# Side-chain changes in a minibinder against a Burkholderia Imm1 immunity protein

The target was an Imm1 family immunity protein from Burkholderia.

Target sequence: MYADDFDGENEVATLDELIEFLGRKPAFNANNFTLTFEDDGFPQLNIFSKDEIAVVYYMDAGENFVSQGRSREVAVETFYENKLGGEVKLAKSCVVAKDEAIEAAKQFFSTRKRPDVLSWDEL

Starting binder sequence: MKRELRNLMVKIALMLLHSDFISAPVFVELMKLISQFVKGEPGAKEKLEELLEDIKNEKDDEELKKYLDIFKELMKEFEEEQKKEQ

The two are predicted to dock like this:
């Protein structure tokens, strides 16, 4: 599986390699992961990670979803696009625990389908 | 390098949606055209450029223009990287 983050392009071949890769925090105690199987980039799992929280996107060109978290607060959480910054303000209602995002990534690795360990909102 | 450029195009599309610069139907069209463009489908580049211009002309916003200019540069760089594979 192709696995990309703040430090560029990489590949993971096993679940153990994936879990280790998802632990990387190159800047701001944060990262942005892009997980794909095909060179065209779809289906894709995209994970914004900061501290112990994340926002997860499943994107398959015409069918796109964002994680549904538990917060009902009308507010944003700041994540980062790259290791130099690039602030991305995402709705707190989309925020999940990082451990839940890791479980979603493990399901995506194994099935190549939208993970069902998360609740989703269609984009 | 090509994956990184593709990833950035997708991130810009997400940011345009979450900043309310584009509607959900326009976002879906943009994502489909990104997929077609990176696959090298005939006509996809021209359609994607046309959609970006339509988005630019709908709102007079400097941040939007900046994102769209970056997107166009990513498309150019992606094509240059794609030629290196030949």
């Amino acid at each position: 599986m192709y696995a990309d983050d703040f430090d560029g392009e990489n590949e993971v071949a096993t679940l153990d390699e994936l879990i280790e890769f998802l632990g990387r925090k190159p800047a701001f105690n944060a990262n942005n992961f892009t997980l794909t199987f095909e060179d065209d980039g779809f289906p894709q799992l995209n994970i914004f990670s900061k501290d112990e929280i994340a926002v997860v996107y499943y994107m398959d060109a015409g069918e796109n979803f964002v994680s549904q978290g538990r917060s009902r607060e009308v507010a944003v959480e700041t994540f980062y696009e790259n290791k130099l910054g690039g602030e991305v303000k995402l709705a707190k209602s989309c925020v999940v625990a990082k451990d839940e995002a890791i479980e979603a990534a493990k399901q995506f690795f194994s099935t190549r389908k939208r993970p069902d360990v998360l609740s989703w909102d269609e984009l | 390098m090509k994956r990184e450029l593709r990833n950035l195009m997708v991130k810009i599309a997400l940011m345009l949606l979450h900043s309310d610069f584009i509607s959900a139907p326009v976002f879906v069209e943009l994502m489909k055209l990104i997929s077609q463009f990176v696959k090298g489908e005939p006509g996809a580049k021209e359609k994607l450029e046309e959609l970006l211009e339509d988005i630019k002309n709908e709102k007079d916003d400097e941040e939007l223009k900046k994102y769209l200019d970056i997107f166009k540069e990513l498309m150019k760089e992606f094509e240059e990287e794609q030629k290196k594979e030949q």

All structures and outcomes here were computed by a model, and none was tested experimentally.

## The two helices and the target's sheet

The first mutant, N7D+M31N, left predicted affinity about where it started. On binder helix 1, N7 had hydrogen-bonded to the target's D4, whereas D7 put two negative charges close together. On helix 2, N31 gave up methionine's packing against target M59 and A61, kept F42, and gained a hydrogen bond to N64. A cost and a gain may have cancelled, and the starting design remained the running best.

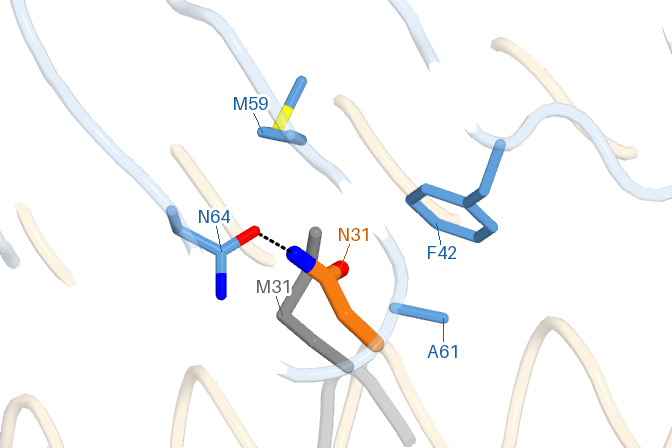
M31N near target F42, M59, A61 and N64, with the old side chain gray, the new one orange and target residues blue. Here and below, any dashes link polar atoms that lie close in one sampled model; the description keeps to bonds found in a majority of the models.

With V10I+M15K, both on helix 1, predicted affinity rose. V10 had touched target M59, and the larger isoleucine also reached F42. K15 traded methionine's packing on target V88 for a salt bridge with E81. Fuller hydrophobic packing and a complementary charge could each have helped, and the pair became the running best.

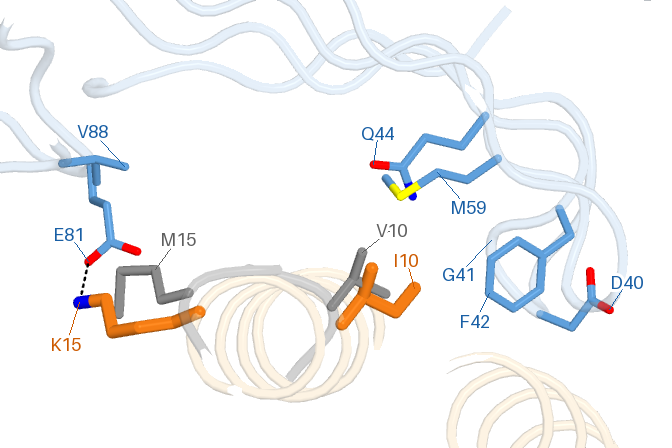
V10I and M15K with target F42, M59, E81 and V88.

## Helix 1 and the acidic residues facing it

N7Y+L14I was far less likely to bind, by the model. Tyrosine spread over target T34, T36 and G41 but lost the hydrogen bond to D4, and the binder's R6 lost its bond to T36. I14 kept leucine's contact with target Y57 and added M59. I suspect the ring crowded a polar spot, though branching at position 14 may also have mattered.

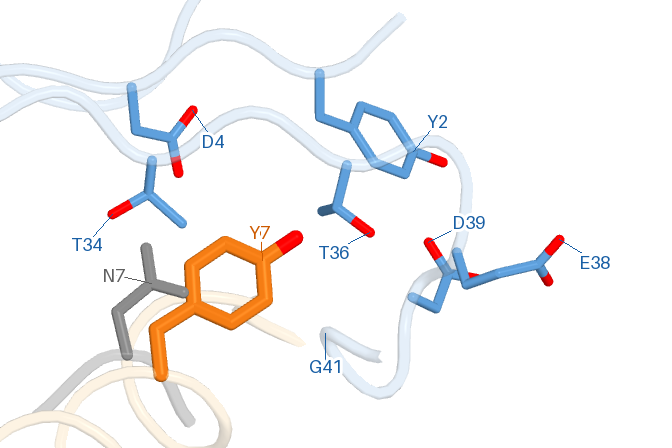
N7Y with target D4, T34, T36 and G41.

Predicted affinity also fell sharply for R3M+N7W. Near the start of helix 1, R3 had formed salt bridges with target D4 and E9 and a hydrogen bond to the N10 backbone. Methionine lost them all, resting against Y2 and D39. W7 touched a broad stretch of the target but no longer hydrogen-bonded to D4. Nonpolar bulk seemed a poor exchange for polar partners on this acidic surface.

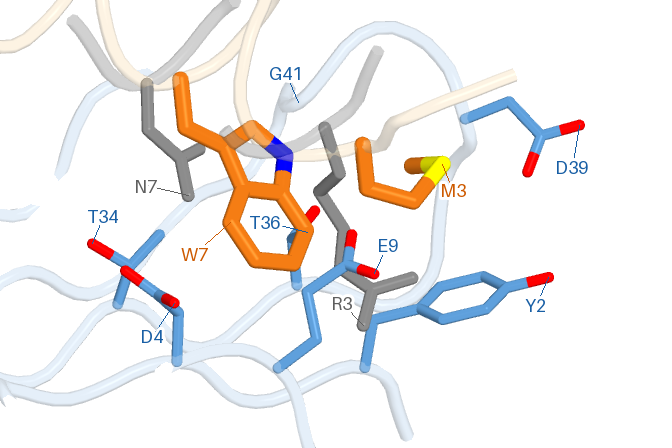
R3M and N7W with target Y2, D4, E9, T34, T36 and D39.

K11H+A24M was expected to reduce affinity greatly. From the middle of helix 1, K11 had hydrogen-bonded to target N32 and the E81 backbone. The shorter histidine bonded to N46 instead, and the binder's K15 lost its salt bridge with E81. On helix 2, M24 packed against target L123, which alanine had only grazed, but this apparently did not offset the polar losses.

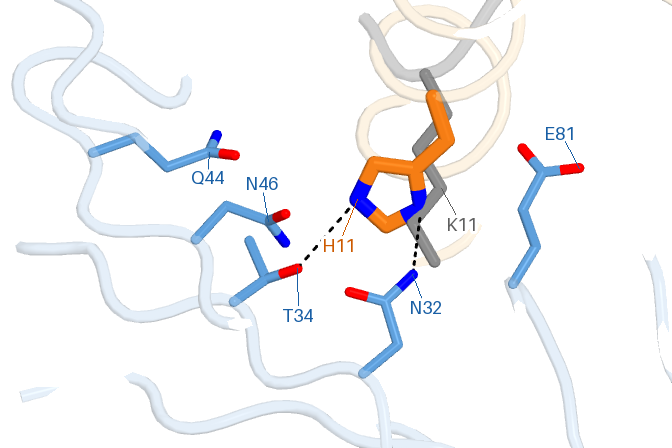
K11H with target N32, N46 and E81.

R6Q+V28I lowered predicted affinity. The binder's R6 had hydrogen-bonded to target T36 and the backbone of E38 and D39, while glutamine engaged only D40. On helix 2, I28 lay against target G62 just as valine had. The likelier cost was losing arginine, whose long side chain can donate hydrogen bonds in several directions.

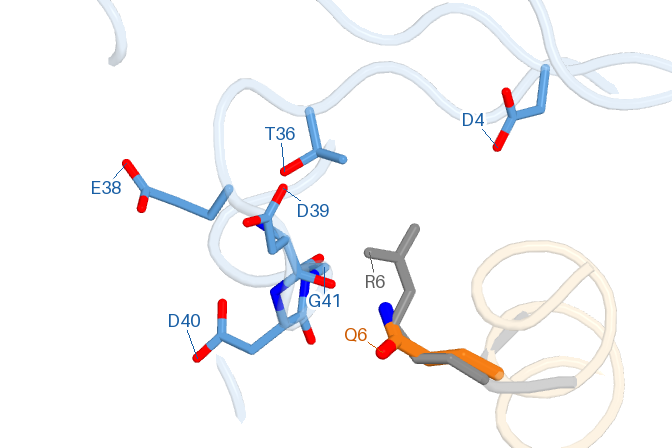
R6Q with target T36, E38, D39, D40 and G41.

## The ends and middle of helix 1

M1S+H18I was more likely to bind, by the model, and became the running best. At the binder's N-terminus, S1 hydrogen-bonded to target E9, which M1 had engaged through its backbone. At the far end of helix 1, I18 gave up histidine's hydrogen bond and packing with target Y57 and settled against V88 and L90. Those nonpolar side chains plausibly suited isoleucine, although the two substitutions were not separated.

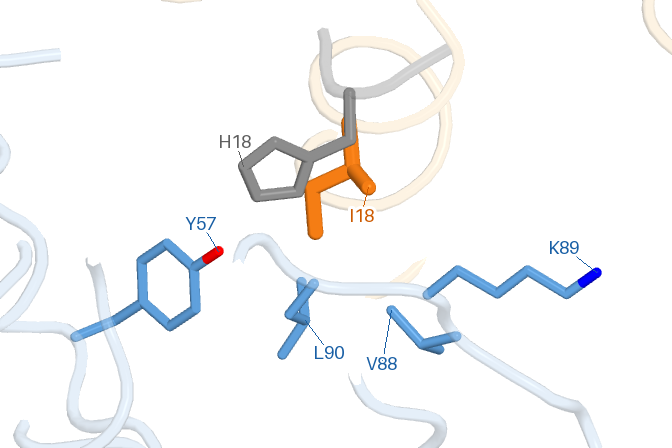
H18I with target Y57, V88 and L90.

For I18H+K45F, predicted affinity fell. The restored histidine regained its hydrogen bond to target Y57 and also touched V88 and L90, while position 45, on helix 3, made no lasting target contact with either side chain. The contacts did not explain the drop. It fitted a preference for isoleucine at 18, but K45F could have affected the binder's own fold.

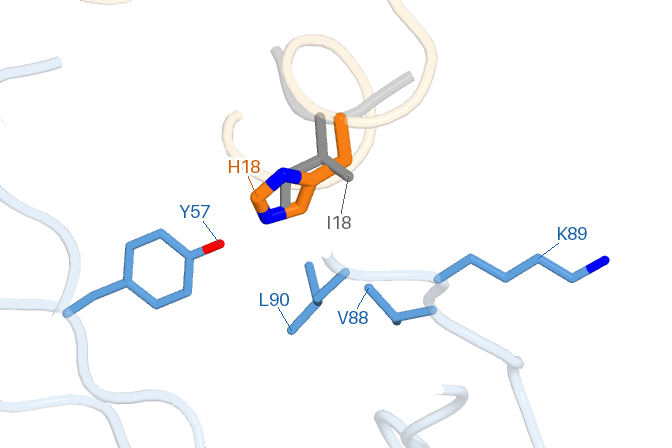
I18H with target Y57, V88 and L90.

L14M+K32M made little difference to predicted affinity and was not kept. M14 preserved leucine's packing on target Y57 and M59 and added F48. On helix 2, M32 lay against target A61 and G62, as lysine had. Both replacements were flexible and unbranched, which probably let them adapt to the available space.

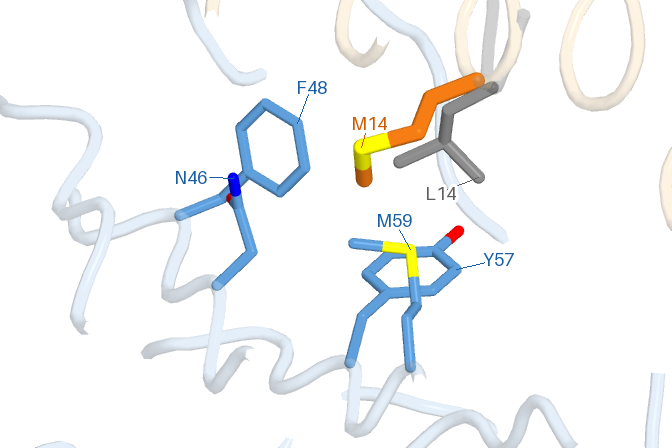
L14M with target F48, Y57 and M59.

By the model, N7R+K11Y was less likely to bind. R7 replaced asparagine's hydrogen bond to target D4 with a salt bridge, and Y11 kept lysine's bond to N32 while packing on E81. However, the binder's R3 lost its packing on D4 and its bond to the N10 backbone, and S1 lost its bond to E9. The new arginine may have disturbed a site that R3 already served.

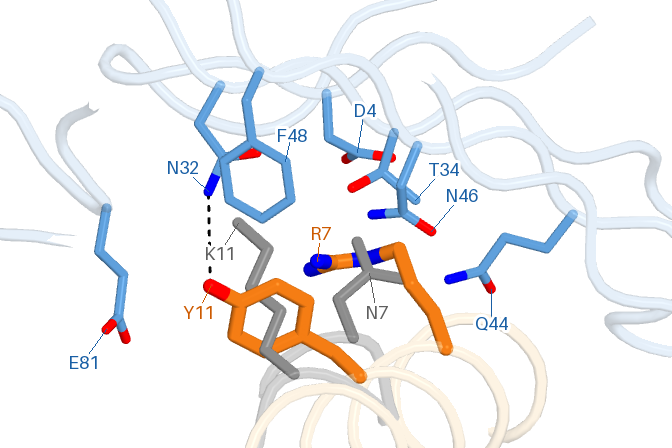
N7R and K11Y with target D4, N32, T34 and E81.

A steep fall in predicted affinity followed L14F+V38I. F14 touched the same target residues as leucine, Y57 and M59, and I38 on helix 2 still packed against D40. Elsewhere, binder K11 lost its bond to target N32, and binder L17 came away from L123. The bulkier side chains may have shifted the helices, but the contacts did not clearly account for so large a drop.

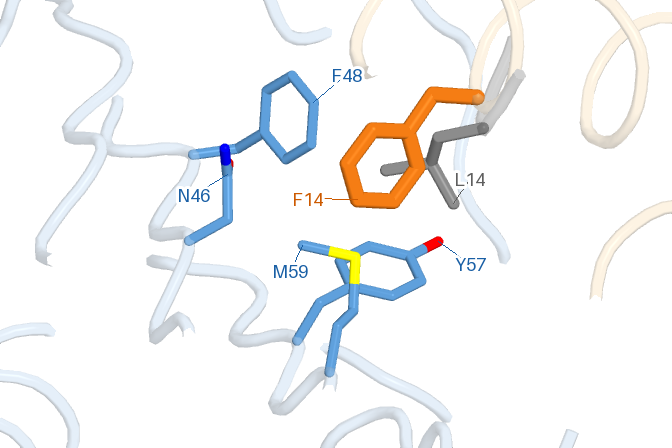
L14F with target F48, Y57 and M59.

S1A+I18G was expected to reduce affinity substantially. Alanine lost serine's hydrogen bond to target E9. Glycine removed the packing on target V88 and L90, leaving only a glancing contact with K89. Each substitution stripped away an interaction, and glycine may also have loosened the end of the helix.

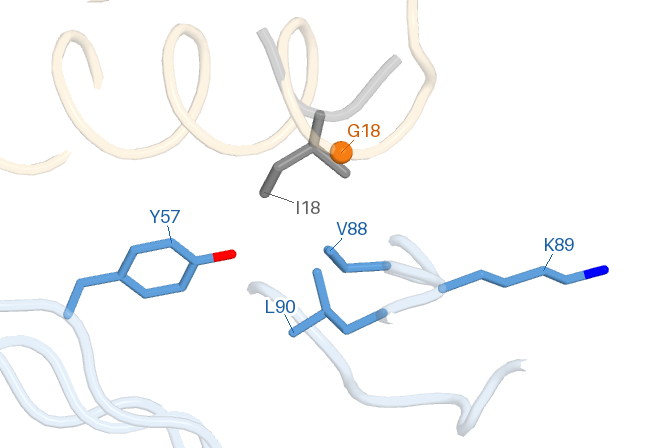
I18G with target V88, K89 and L90.

Predicted affinity barely moved with A13G+K59R, so the running best stood. Neither binder position 13, in helix 1, nor position 59, in a loop, held a lasting target contact before or after, which probably explained the tolerance.

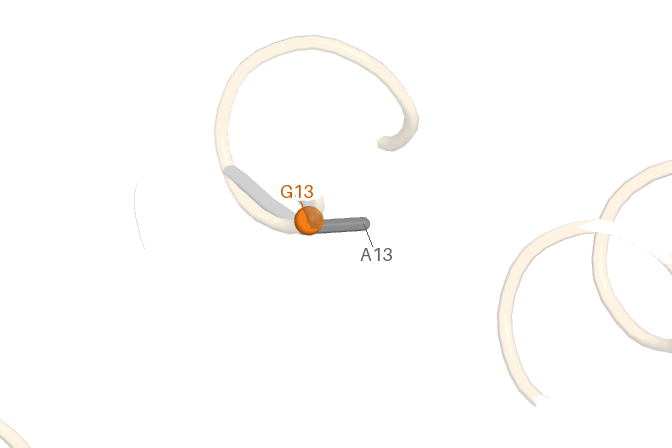
A13G, with no target residue near enough to be drawn.

## The N-terminus and the adjoining helix faces

S1L+K32E was much less likely to bind, by the model. Leucine could hydrogen-bond to target E9 only through its backbone, having no hydroxyl like serine's. E32 kept lysine's contacts with target A61 and G62. Those small changes explained little. Since methionine had been tolerated at 32, one possibility was that adding a negative charge near this acidic target mattered more than removing a positive one.

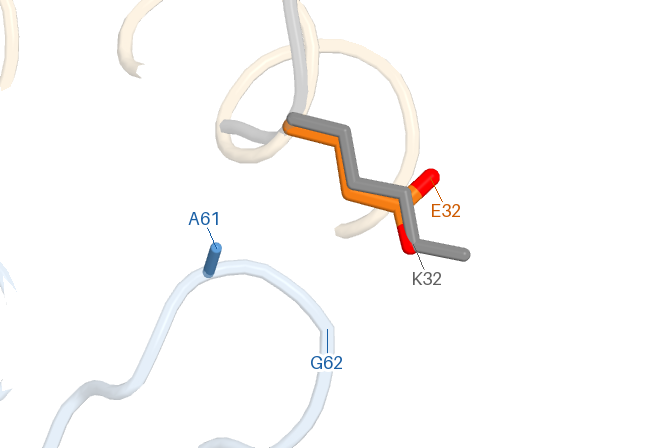
K32E with target A61 and G62.

K11Q+L14W brought a large drop in predicted affinity. Q11 lost lysine's hydrogen bond to target N32 and only brushed the surface. W14 left target M59, hydrogen-bonded to Y57 and extended over F48, V88 and L90, while the binder's I18 lost both V88 and L90. Tryptophan appeared to gain its contacts by displacing a neighbor.

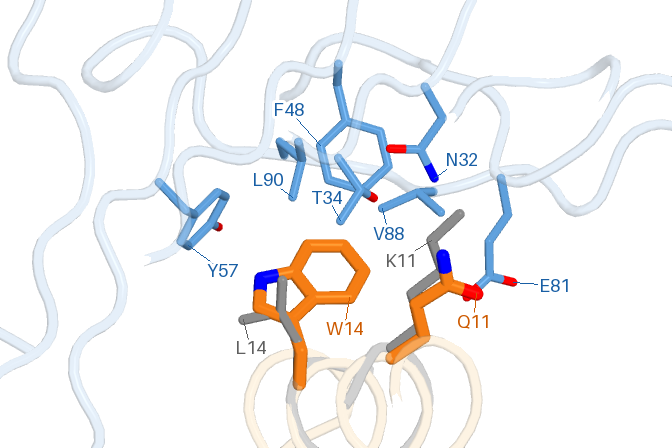
K11Q and L14W with target N32, F48, Y57, V88 and L90.

V28A+M31N, both on helix 2, was expected to enhance affinity and became the running best. A28 kept valine's contact with target G62. N31 left target M59, still packed on F42 and A61, and added a hydrogen bond to N64, while binder A24 now packed on L123. Smaller side chains may have let the helix settle more favorably. M31N had given no net gain alongside N7D, so its own contribution remained uncertain.

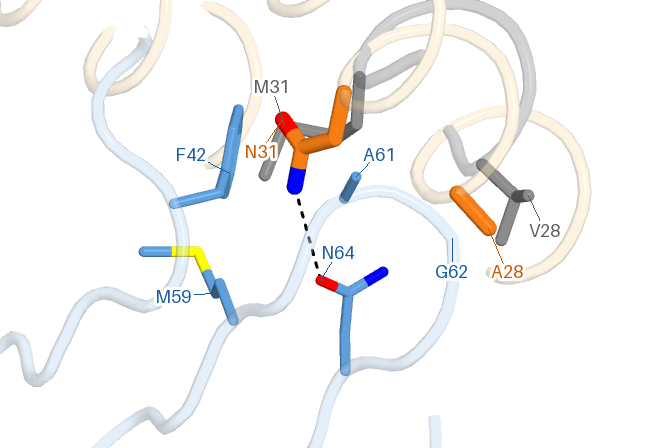
V28A and M31N with target F42, M59, A61, G62 and N64.

## The first turns of helix 1

Predicted affinity fell with R3Y+R6K. Tyrosine lost R3's salt bridges to target D4 and E9 and packed on E38 instead. K6 kept the positive charge and a bond to the target's D39 backbone, but lost arginine's bonds to T36 and the E38 backbone. Binder S1 and N7 also lost their bonds to E9 and D4, suggesting that this polar network depended on one or both arginines.

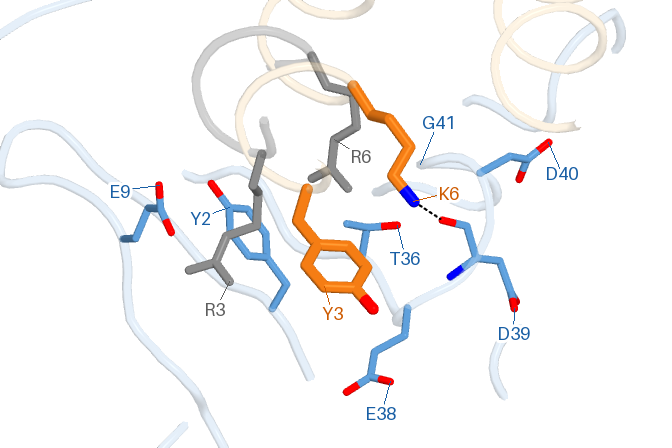
R3Y and R6K with target E9, T36, E38, D39 and D40.

R3Q+L14V was also less likely to bind, by the model. Of arginine's target partners, glutamine kept only Y2, losing both salt bridges. The shorter V14 retained target F48 but exchanged Y57 for M59. Binder K11 gained a salt bridge to D4, which apparently did not compensate, and the running best stayed unchanged.

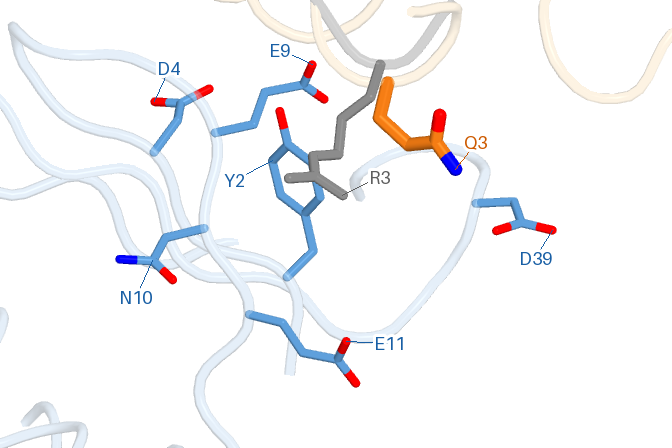
R3Q with target Y2, D4, E9 and N10.

## The complete interface

The best design overall carried M1S+V10I+M15K+H18I+V28A+M31N. It was far more likely to bind than the starting design, by the model, and its interface was predicted with confidence.

Final binder sequence: SKRELRNLMIKIALKLLISDFISAPVFAELNKLISQFVKGEPGAKEKLEELLEDIKNEKDDEELKKYLDIFKELMKEFEEEQKKEQ

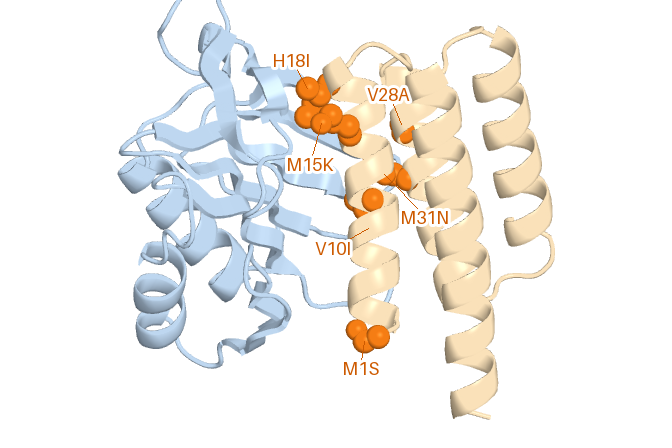
The final complex, with the target pale blue, the binder pale orange and the side chains that differ from the start as orange spheres.

## What this target wants from a binder

Because the substitutions came in pairs, preferences at single positions are inferences. At the start of helix 1, the predictions favored a polar network: S1 bonded to target E9, R3 bridging D4 and E9, R6 bonded to T36 and the E38 and D39 backbone, and a compact N7 beside D4. Every mutant that replaced either arginine, or put a large residue at 7, had lower predicted affinity.

Farther along, they favored medium-sized aliphatic side chains: I10 against target F42 and M59, leucine or methionine at 14 against F48 and Y57, and I18 against L90. Binder K15 supplied a positive partner for target E81. Lysine also seemed worth keeping at 11, although it had no steady contact in the final model.

On helix 2, the favored design placed a small A28 against target G62 and a polar N31 beside N64, with F27 packing on M59 and N64, and S35, V38 and K39 gathered around D40. The predictions argued against aromatic or beta-branched residues at 14, glycine at 18, glutamate at 32, and added bulk that gained contacts by disrupting those of its neighbors.